Interviewer: What is the target, and where is its site?

Designer: It is a phage head morphogenesis domain-containing protein from Actinomycetes, possibly just one domain of it. The site runs mainly along a helical stretch and the loop that follows. Nothing here is measured: all structures and effects on binding are computed predictions.

Interviewer: The target sequence is: MSYRDTLVQLADDTERQALTIYSRFLAGELSRDETVAYLAAVIARGNAQAVTLADLALASELMVQLGEAVPVTGTVLPSGDTDRLTRAASTVLVVAETSPVPDAIVSRLARSEPLETAAKAYSQGMSESKLVRGWVRQKSANACQLCQWWWRDGRVWPASHPMPTHKGCTCTPKPVVRDDIQQLSYTKRGQSYDQYRAGLDRRAGH

The starting design, a 67-residue minibinder, is: NKLKEIIEKNLKYFQKLLDKIDEARVEGDKEKVKKIVKYIKKNPRYKKFQKEVKKESKKIKKERKKA

Structure prediction before any mutation:
Amino acid sequence: MSYRDTLVQLADDTERQALTIYSRFLAGELSRDETVAYLAAVIARGNAQAVTLADLALASELMVQLGEAVPVTGTVLPSGDTDRLTRAASTVLVVAETSPVPDAIVSRLARSEPLETAAKAYSQGMSESKLVRGWVRQKSANACQLCQWWWRDGRVWPASHPMPTHKGCTCTPKPVVRDDIQQLSYTKRGQSYDQYRAGLDRRAGH
Amino acid sequence: NKLKEIIEKNLKYFQKLLDKIDEARVEGDKEKVKKIVKYIKKNPRYKKFQKEVKKESKKIKKERKKA
């Protein structure tokens, strides 16, 4: 399972838990204060998992590109944590009260938070890495107009430039290593290892 | 494929420690995150993983020279 697919699954799981909490609030099983606290806690956990996932995904991608062990850096959470999420959850409950689509209001917060957090953590990891000179946006197949425009036909952005995102964005960066570092041949040609291996098998008559 | 399998097996082995990293991140305990990462790096299974990655890399680079 790719980094993007795993990240989307994390966002889906966080969203599902948040919608369950919201449903219990509507059923009278949770007070408003309990609902705010549980929503903030679930999203904080989703965000923590998103940072760890991004940290591991960057290291794994560099290991695949270089064929060397690349250590995990232990990236820390972005600022704006518990107090911000408590305020965001409280605001979402107010907005949902008068919304014709209250579940969508809850979902947008719960889903977008881990997606955005992972993008920030991955961008921070790339900017701090001595191995990375830049990155290319890997837009999703269903990328919105903004993400297609940000893709810029595969432009390589500087490592110091964070990848821009919007609410619900599932695009991920692909790091570009420094020119003086030798990459595995299949990563230079844009192939996955699986694609490269299949080519070898076809040449051998399989 | 094999390099990815080696990486994925290592991640599964350390899953409990990765869960503790997530808990430390929620708590805002930056020093505990660093301590757990350092503990993983000292583990003999992590050192074996590094050797496995290097071995597979040499094999891939040898195949590259033939192509």

What does D22S/V53I/E63Q/R64I do to it?

Designer: Binder D22, in helix 1, touches target Q49 and hydrogen-bonds to T52. In helix 3, V53 meets target E68, R64 grazes target Q183, and E63 has no steady partner. The predicted effect is strongly negative. No reliable pose emerges, and no single mutation can be blamed.

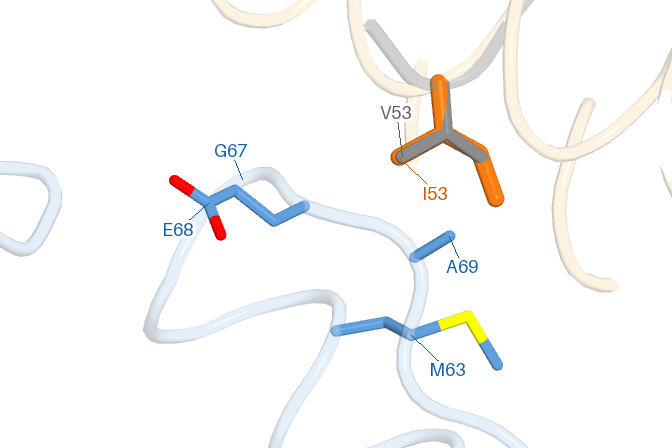
V53I near target M63, G67, E68 and A69, with the old side chain gray, the new one orange and target residues blue. These views use one predicted model apiece and draw its polar contacts as dashes; some don't hold up in repeat predictions, and the text doesn't count them.

Interviewer: What about F49K?

Designer: Binder F49, in helix 3, rests against target M63. The mutation is predicted to diminish binding sharply, leaving the binder's placement uncertain. A charged lysine probably cannot replace an aromatic ring against nonpolar methionine.

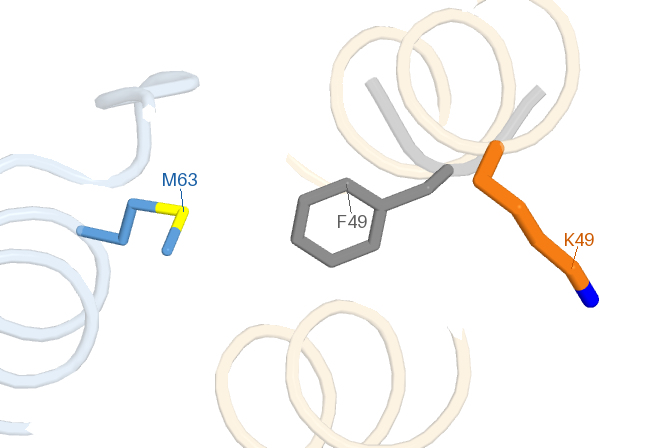
F49K beside target M63.

Interviewer: And V26A?

Designer: V26, in binder helix 1, lies against target A44 and R45. This variant is a much poorer predicted binder, with no dependable pose. Alanine may be too small to fill that space.

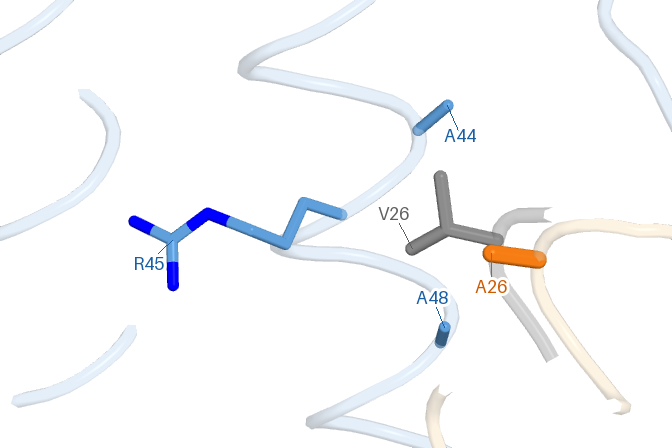
V26A with target A44, R45 and A48.

Interviewer: How does I7M fare?

Designer: I7, also in helix 1, contacts target M63. Predicted binding is about the same, so the start remains the running best. Methionine reaches target S60 as well as M63, and binder V33 picks up target V76. Losses may offset this: binder L18 and V53 leave target L56 and E68, and binder R25 loses its salt bridge to target D55.

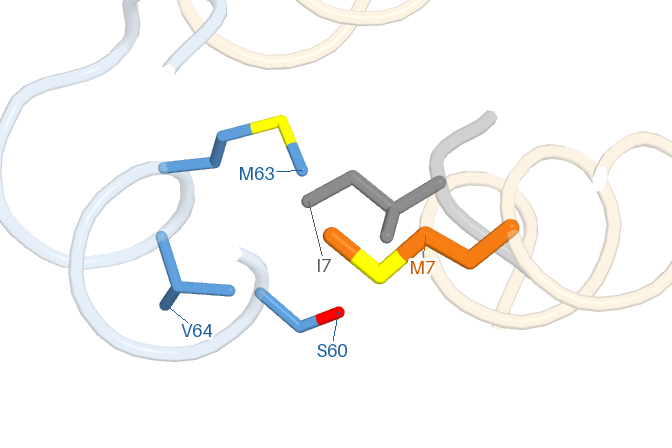
I7M with target S60, M63 and V64.

Interviewer: What happens with L11M/L18I/D22I/K54R?

Designer: In helix 1, L11 and L18 both touch target L56, while D22 meets target Q49 and T52. K54, in helix 3, has no steady contact. The set is predicted to boost binding greatly and becomes the running best.

M11 and I18 stay on target L56, and R54 brushes target G67 and E68. I22 gives up the hydrogen bond but nestles against target A48, Q49 and T52. Binder S57 loses its hydrogen bond to the target G67 backbone. Isoleucine plausibly suits the methyl groups of A48 and T52 better than aspartate, whose charge is costly to bury, but its share of the gain is not isolated.

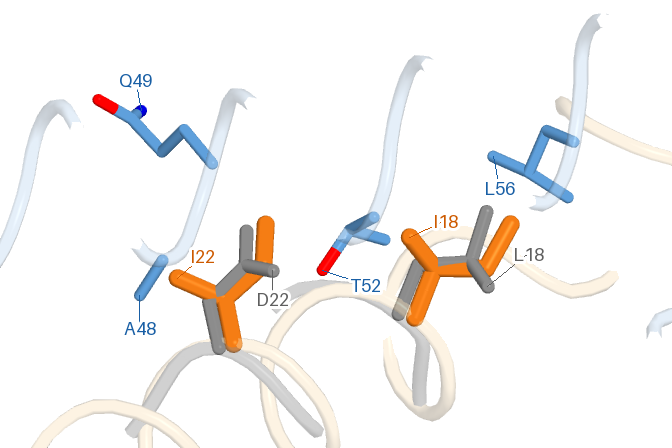
D22I and L18I with target A48, Q49, T52 and L56.

Interviewer: From there, what of L3Q/E23D/Y46H/Q50R?

Designer: In helix 1, L3 touches target V64 and E23 forms a salt bridge with target R45. In helix 3, Y46 skims target A69, V70 and P71, and Q50 meets A69. The predicted effect is heavily negative. D23 and R50 keep their partners, but Q3 and H46 have no steady ones, the pose shifts, and binder I22 leaves target A48. Lost nonpolar packing may be responsible.

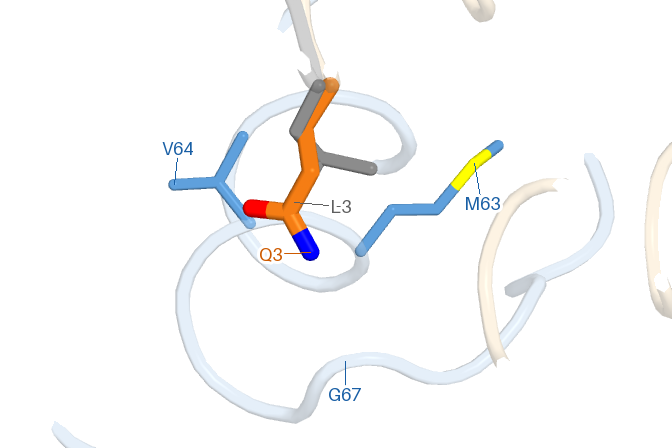
L3Q near target M63, V64 and G67.

Interviewer: And K41H?

Designer: K41, in binder helix 2, leans on P71 in the target loop. The variant is a better predicted binder, and H41 joins the running best. Histidine touches target P71 and V72 and hydrogen-bonds to the V72 backbone, while binder S57 regains its bond to target G67. The compact ring probably presents a hydrogen-bonding group to the loop more precisely than flexible lysine.

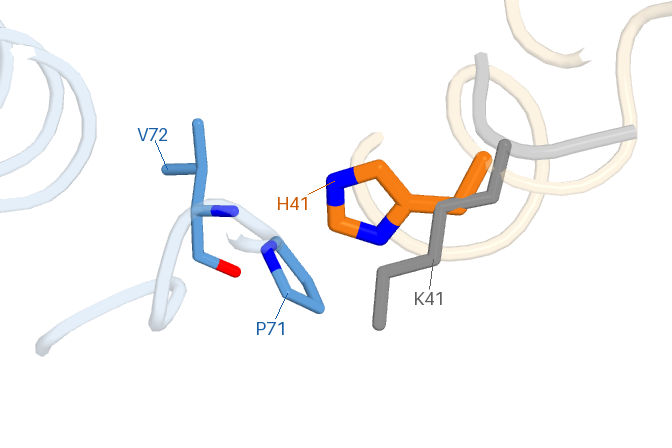
K41H with target P71 and V72.

Interviewer: What does I7K/E23R/Y46A/S57E do?

Designer: Binder I7 touches target M63, E23 pairs with target R45, Y46 grazes the target loop, and S57, in helix 3, bonds to the target G67 backbone. Together the mutations are predicted to diminish binding severely, and no clear pose results. A charge beside M63 and repulsion between binder R23 and target R45 are both plausible causes.

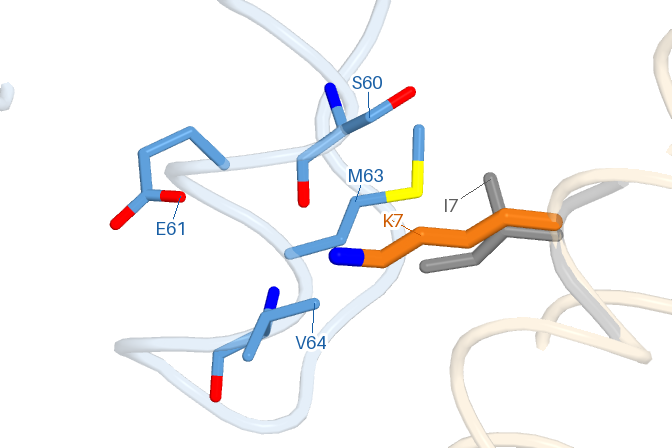
I7K overlaid on the earlier design's pose, with target S60, E61, M63 and V64.

Interviewer: What about I7V alone?

Designer: This trims one carbon from the side chain facing target M63. The predicted effect is strongly negative. Valine still touches M63 and adds target S60, though binder S57 loses its backbone bond to target G67. These contacts do not readily explain so large a drop.

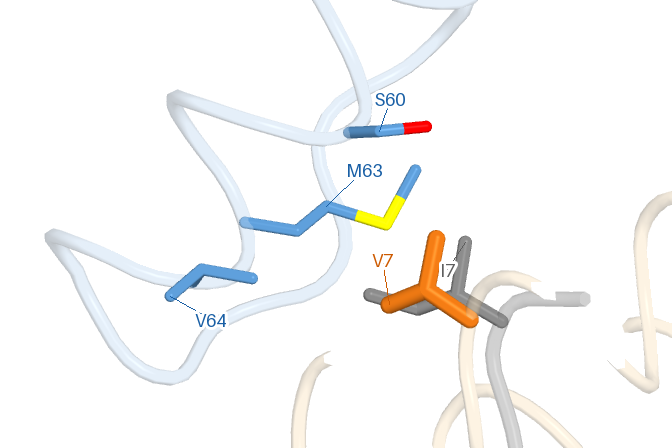
I7V with target S60, M63 and V64.

Interviewer: And I22T/R25Y/F49K/K61R?

Designer: Binder I22 covers target A48, Q49 and T52. Nearby in helix 1, R25 lies along target A48 and V51, hydrogen-bonds to T52 and the T75 backbone, and forms a salt bridge with D55. In helix 3, F49 meets target M63 and A69, and K61 grazes target S185. The result is a far poorer predicted binder without a trustworthy pose. F49K, damaging alone earlier, may suffice, and tyrosine also lacks arginine's charge.

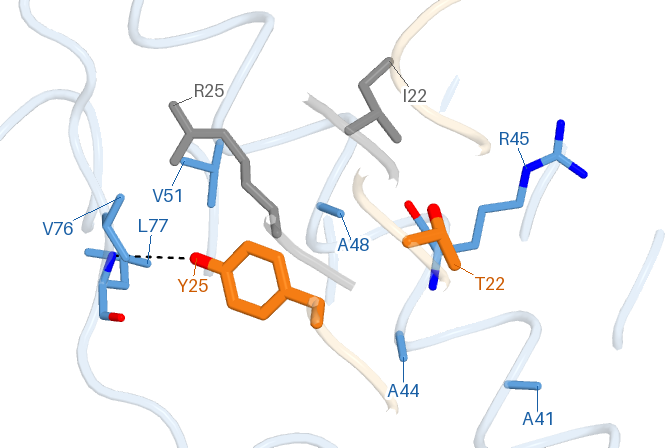
R25Y and I22T with target residues including A44, R45, A48, V51 and L77.

Interviewer: How about E31K?

Designer: E31, in binder helix 2, has no steady target contact. The predicted effect is roughly neutral, and the mutation is not kept. K31 also lacks a partner, which probably explains the tolerance. Elsewhere, binder K34 gains a hydrogen bond to the target T73 backbone, while I22 loses target A48 and S57 its bond to target G67.

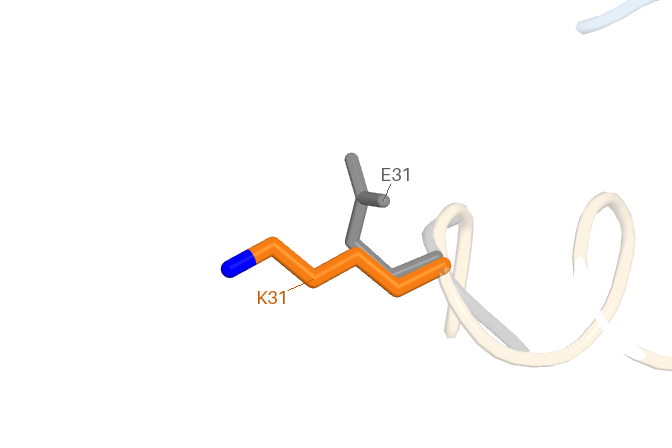
E31K, with no target residue close enough to draw.

Interviewer: What comes of M11W/R25L/H41L/V53Q?

Designer: Binder M11 touches target L56, R25 links the target helix and loop, H41 holds target P71 and V72, and V53 meets target E68. This combination is predicted to diminish binding greatly, with no reliable placement. Leucine side chains cannot make the polar bonds of R25 or H41, and tryptophan may crowd L56, but the causes cannot be separated.

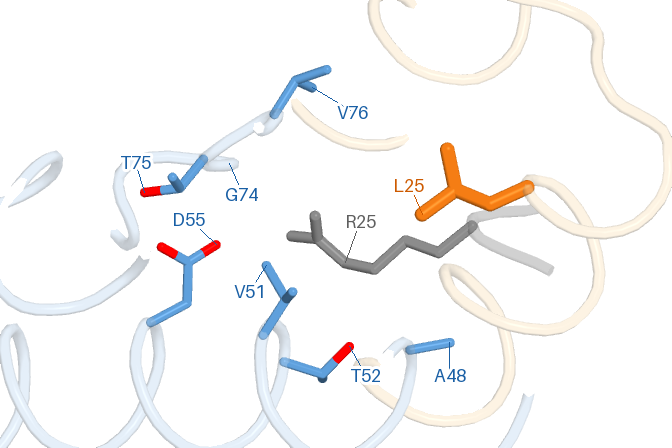
R25L overlaid on the earlier design's pose, with target residues including A48, V51, T52, D55 and T75.

Interviewer: And L3K/R25I/K30F/R54H?

Designer: Binder L3 now only brushes target M63 and V64, and R25 has its network around target D55. K30, in helix 2, touches target V76, while R54 forms a salt bridge with target E68. The predicted effect is very negative, and the pose is unresolved. Removing the arginines that pair with target acids is a likely contributor.

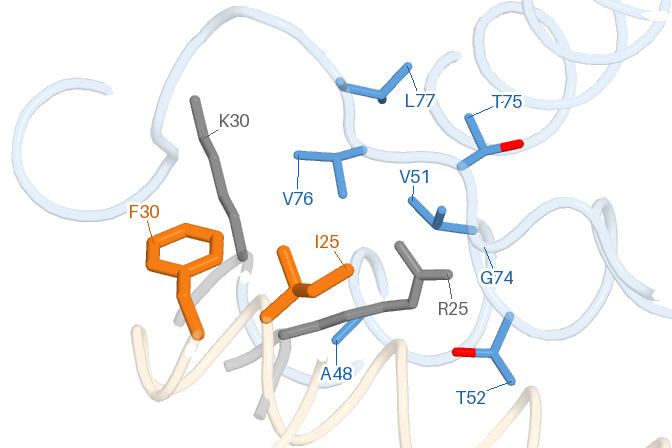
R25I and K30F overlaid on the earlier design's pose, with target residues including A48, V51, T52 and V76.

Interviewer: What about R64K?

Designer: R64, near the end of binder helix 3, has no steady partner. Predicted binding is essentially unchanged, and the running best stands. Lysine finds no partner either, and preserving the charge probably disturbs little.

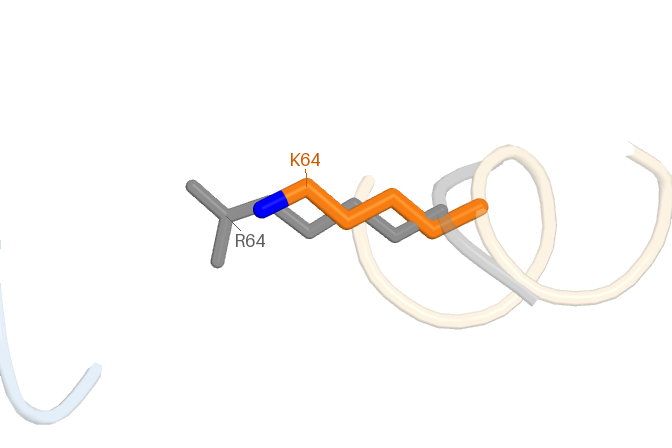
R64K, with no target residue near enough to show.

Interviewer: And S57R?

Designer: Binder S57 touches target G67 and hydrogen-bonds to its backbone. The variant is a comparable predicted binder, so serine stays. Arginine bonds to the target L66 backbone, touches G67 and L184, and forms a salt bridge with E68. Binder V53 and I60 gain target G67 and L184 respectively, but binder R54 loses its own bridge to E68. The new arginine may largely be trading one interaction for another.

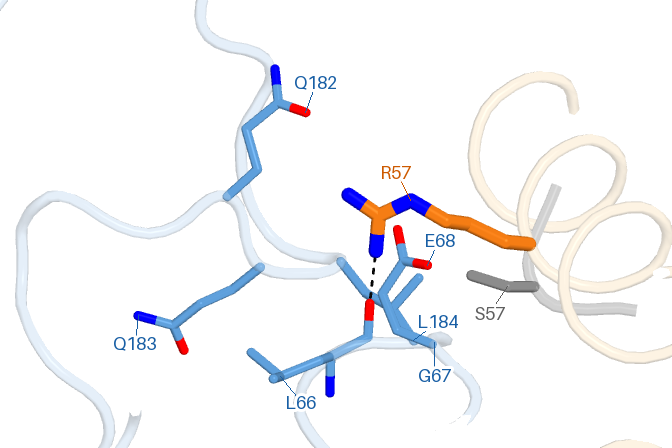
S57R with target residues including L66, G67, E68 and L184.

Interviewer: What does I22K do?

Designer: Binder I22 sits against target A48, Q49 and T52. Lysine there is predicted to diminish binding steeply. It keeps Q49 and T52 but loses A48. Binder F49 also leaves target A69, although binder V33 and V53 gain target G74 and G67. This patch seems to disfavor charge, consistent with the earlier gain when aspartate was among the residues replaced.

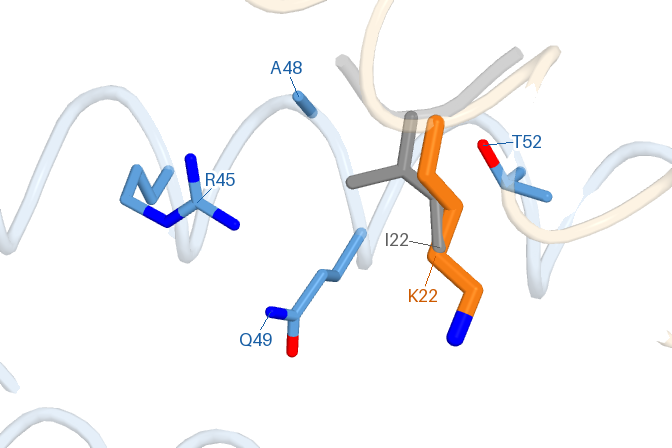
I22K with target R45, A48, Q49 and T52.

Interviewer: And K4W/I22Y/R54P/K61Q?

Designer: K4, in binder helix 1, touches target V64, and I22 occupies that same patch. R54 pairs with target E68, and K61 skims target S185. This is a much poorer predicted binder, with no convincing pose. Tyrosine may be too bulky, and proline may distort helix 3 while removing a salt bridge.

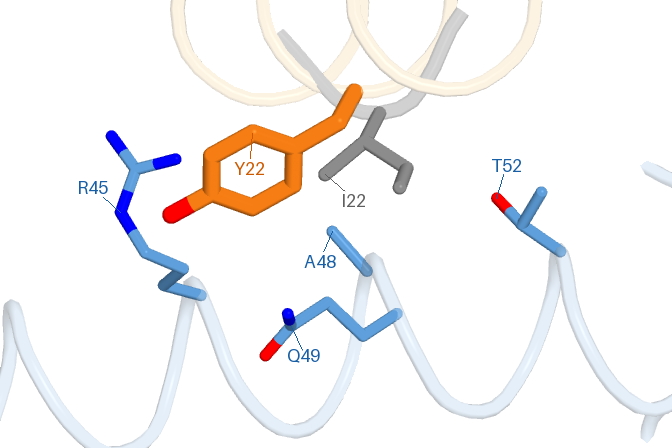
I22Y overlaid on the earlier design's pose, with target R45, A48, Q49 and T52.

Interviewer: Which design comes out best overall?

Designer: The one carrying L11M/L18I/D22I/K41H/K54R, a far better predicted binder than the start, with a confidently modelled interface. Its sequence is: NKLKEIIEKNMKYFQKLIDKIIEARVEGDKEKVKKIVKYIHKNPRYKKFQKEVRKESKKIKKERKKA

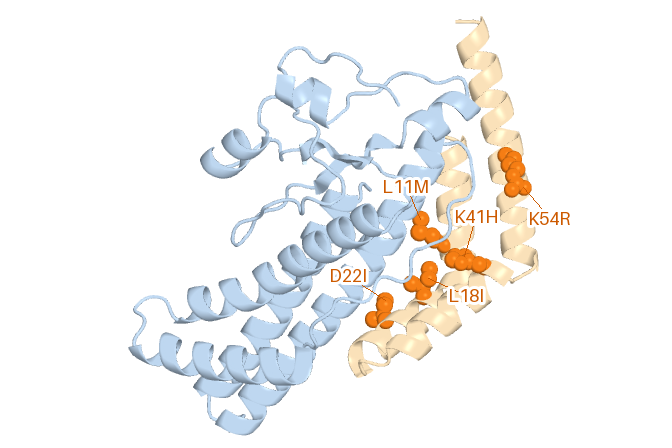
The final complex, with the target pale blue, the binder pale orange and side chains that differ from the start as orange spheres.

Interviewer: So what does this target want from a binder?

Designer: The predictions favor closely fitting nonpolar side chains along the target helix: binder I22 at target A48, Q49 and T52, V26 at target R45, M11 and I18 at target L56, and I7 and aromatic F49 at target M63. Position 7 tolerates methionine but not valine.

They also favor hydrogen bonds to the target loop's backbone, most clearly from binder H41 to target V72. At binder position 57, serine and arginine do about equally well. Binder R25, E23 and R54 complement the charges of target D55, R45 and E68. R25 looks central, though all three change only alongside other mutations.

The predictions argue against lysine at binder positions 22 and 49, and against shrinking 7 or 26. Mutations at 31 and 64, which lack steady contacts, make little difference, and extra contacts may bring no predicted gain when they displace existing ones.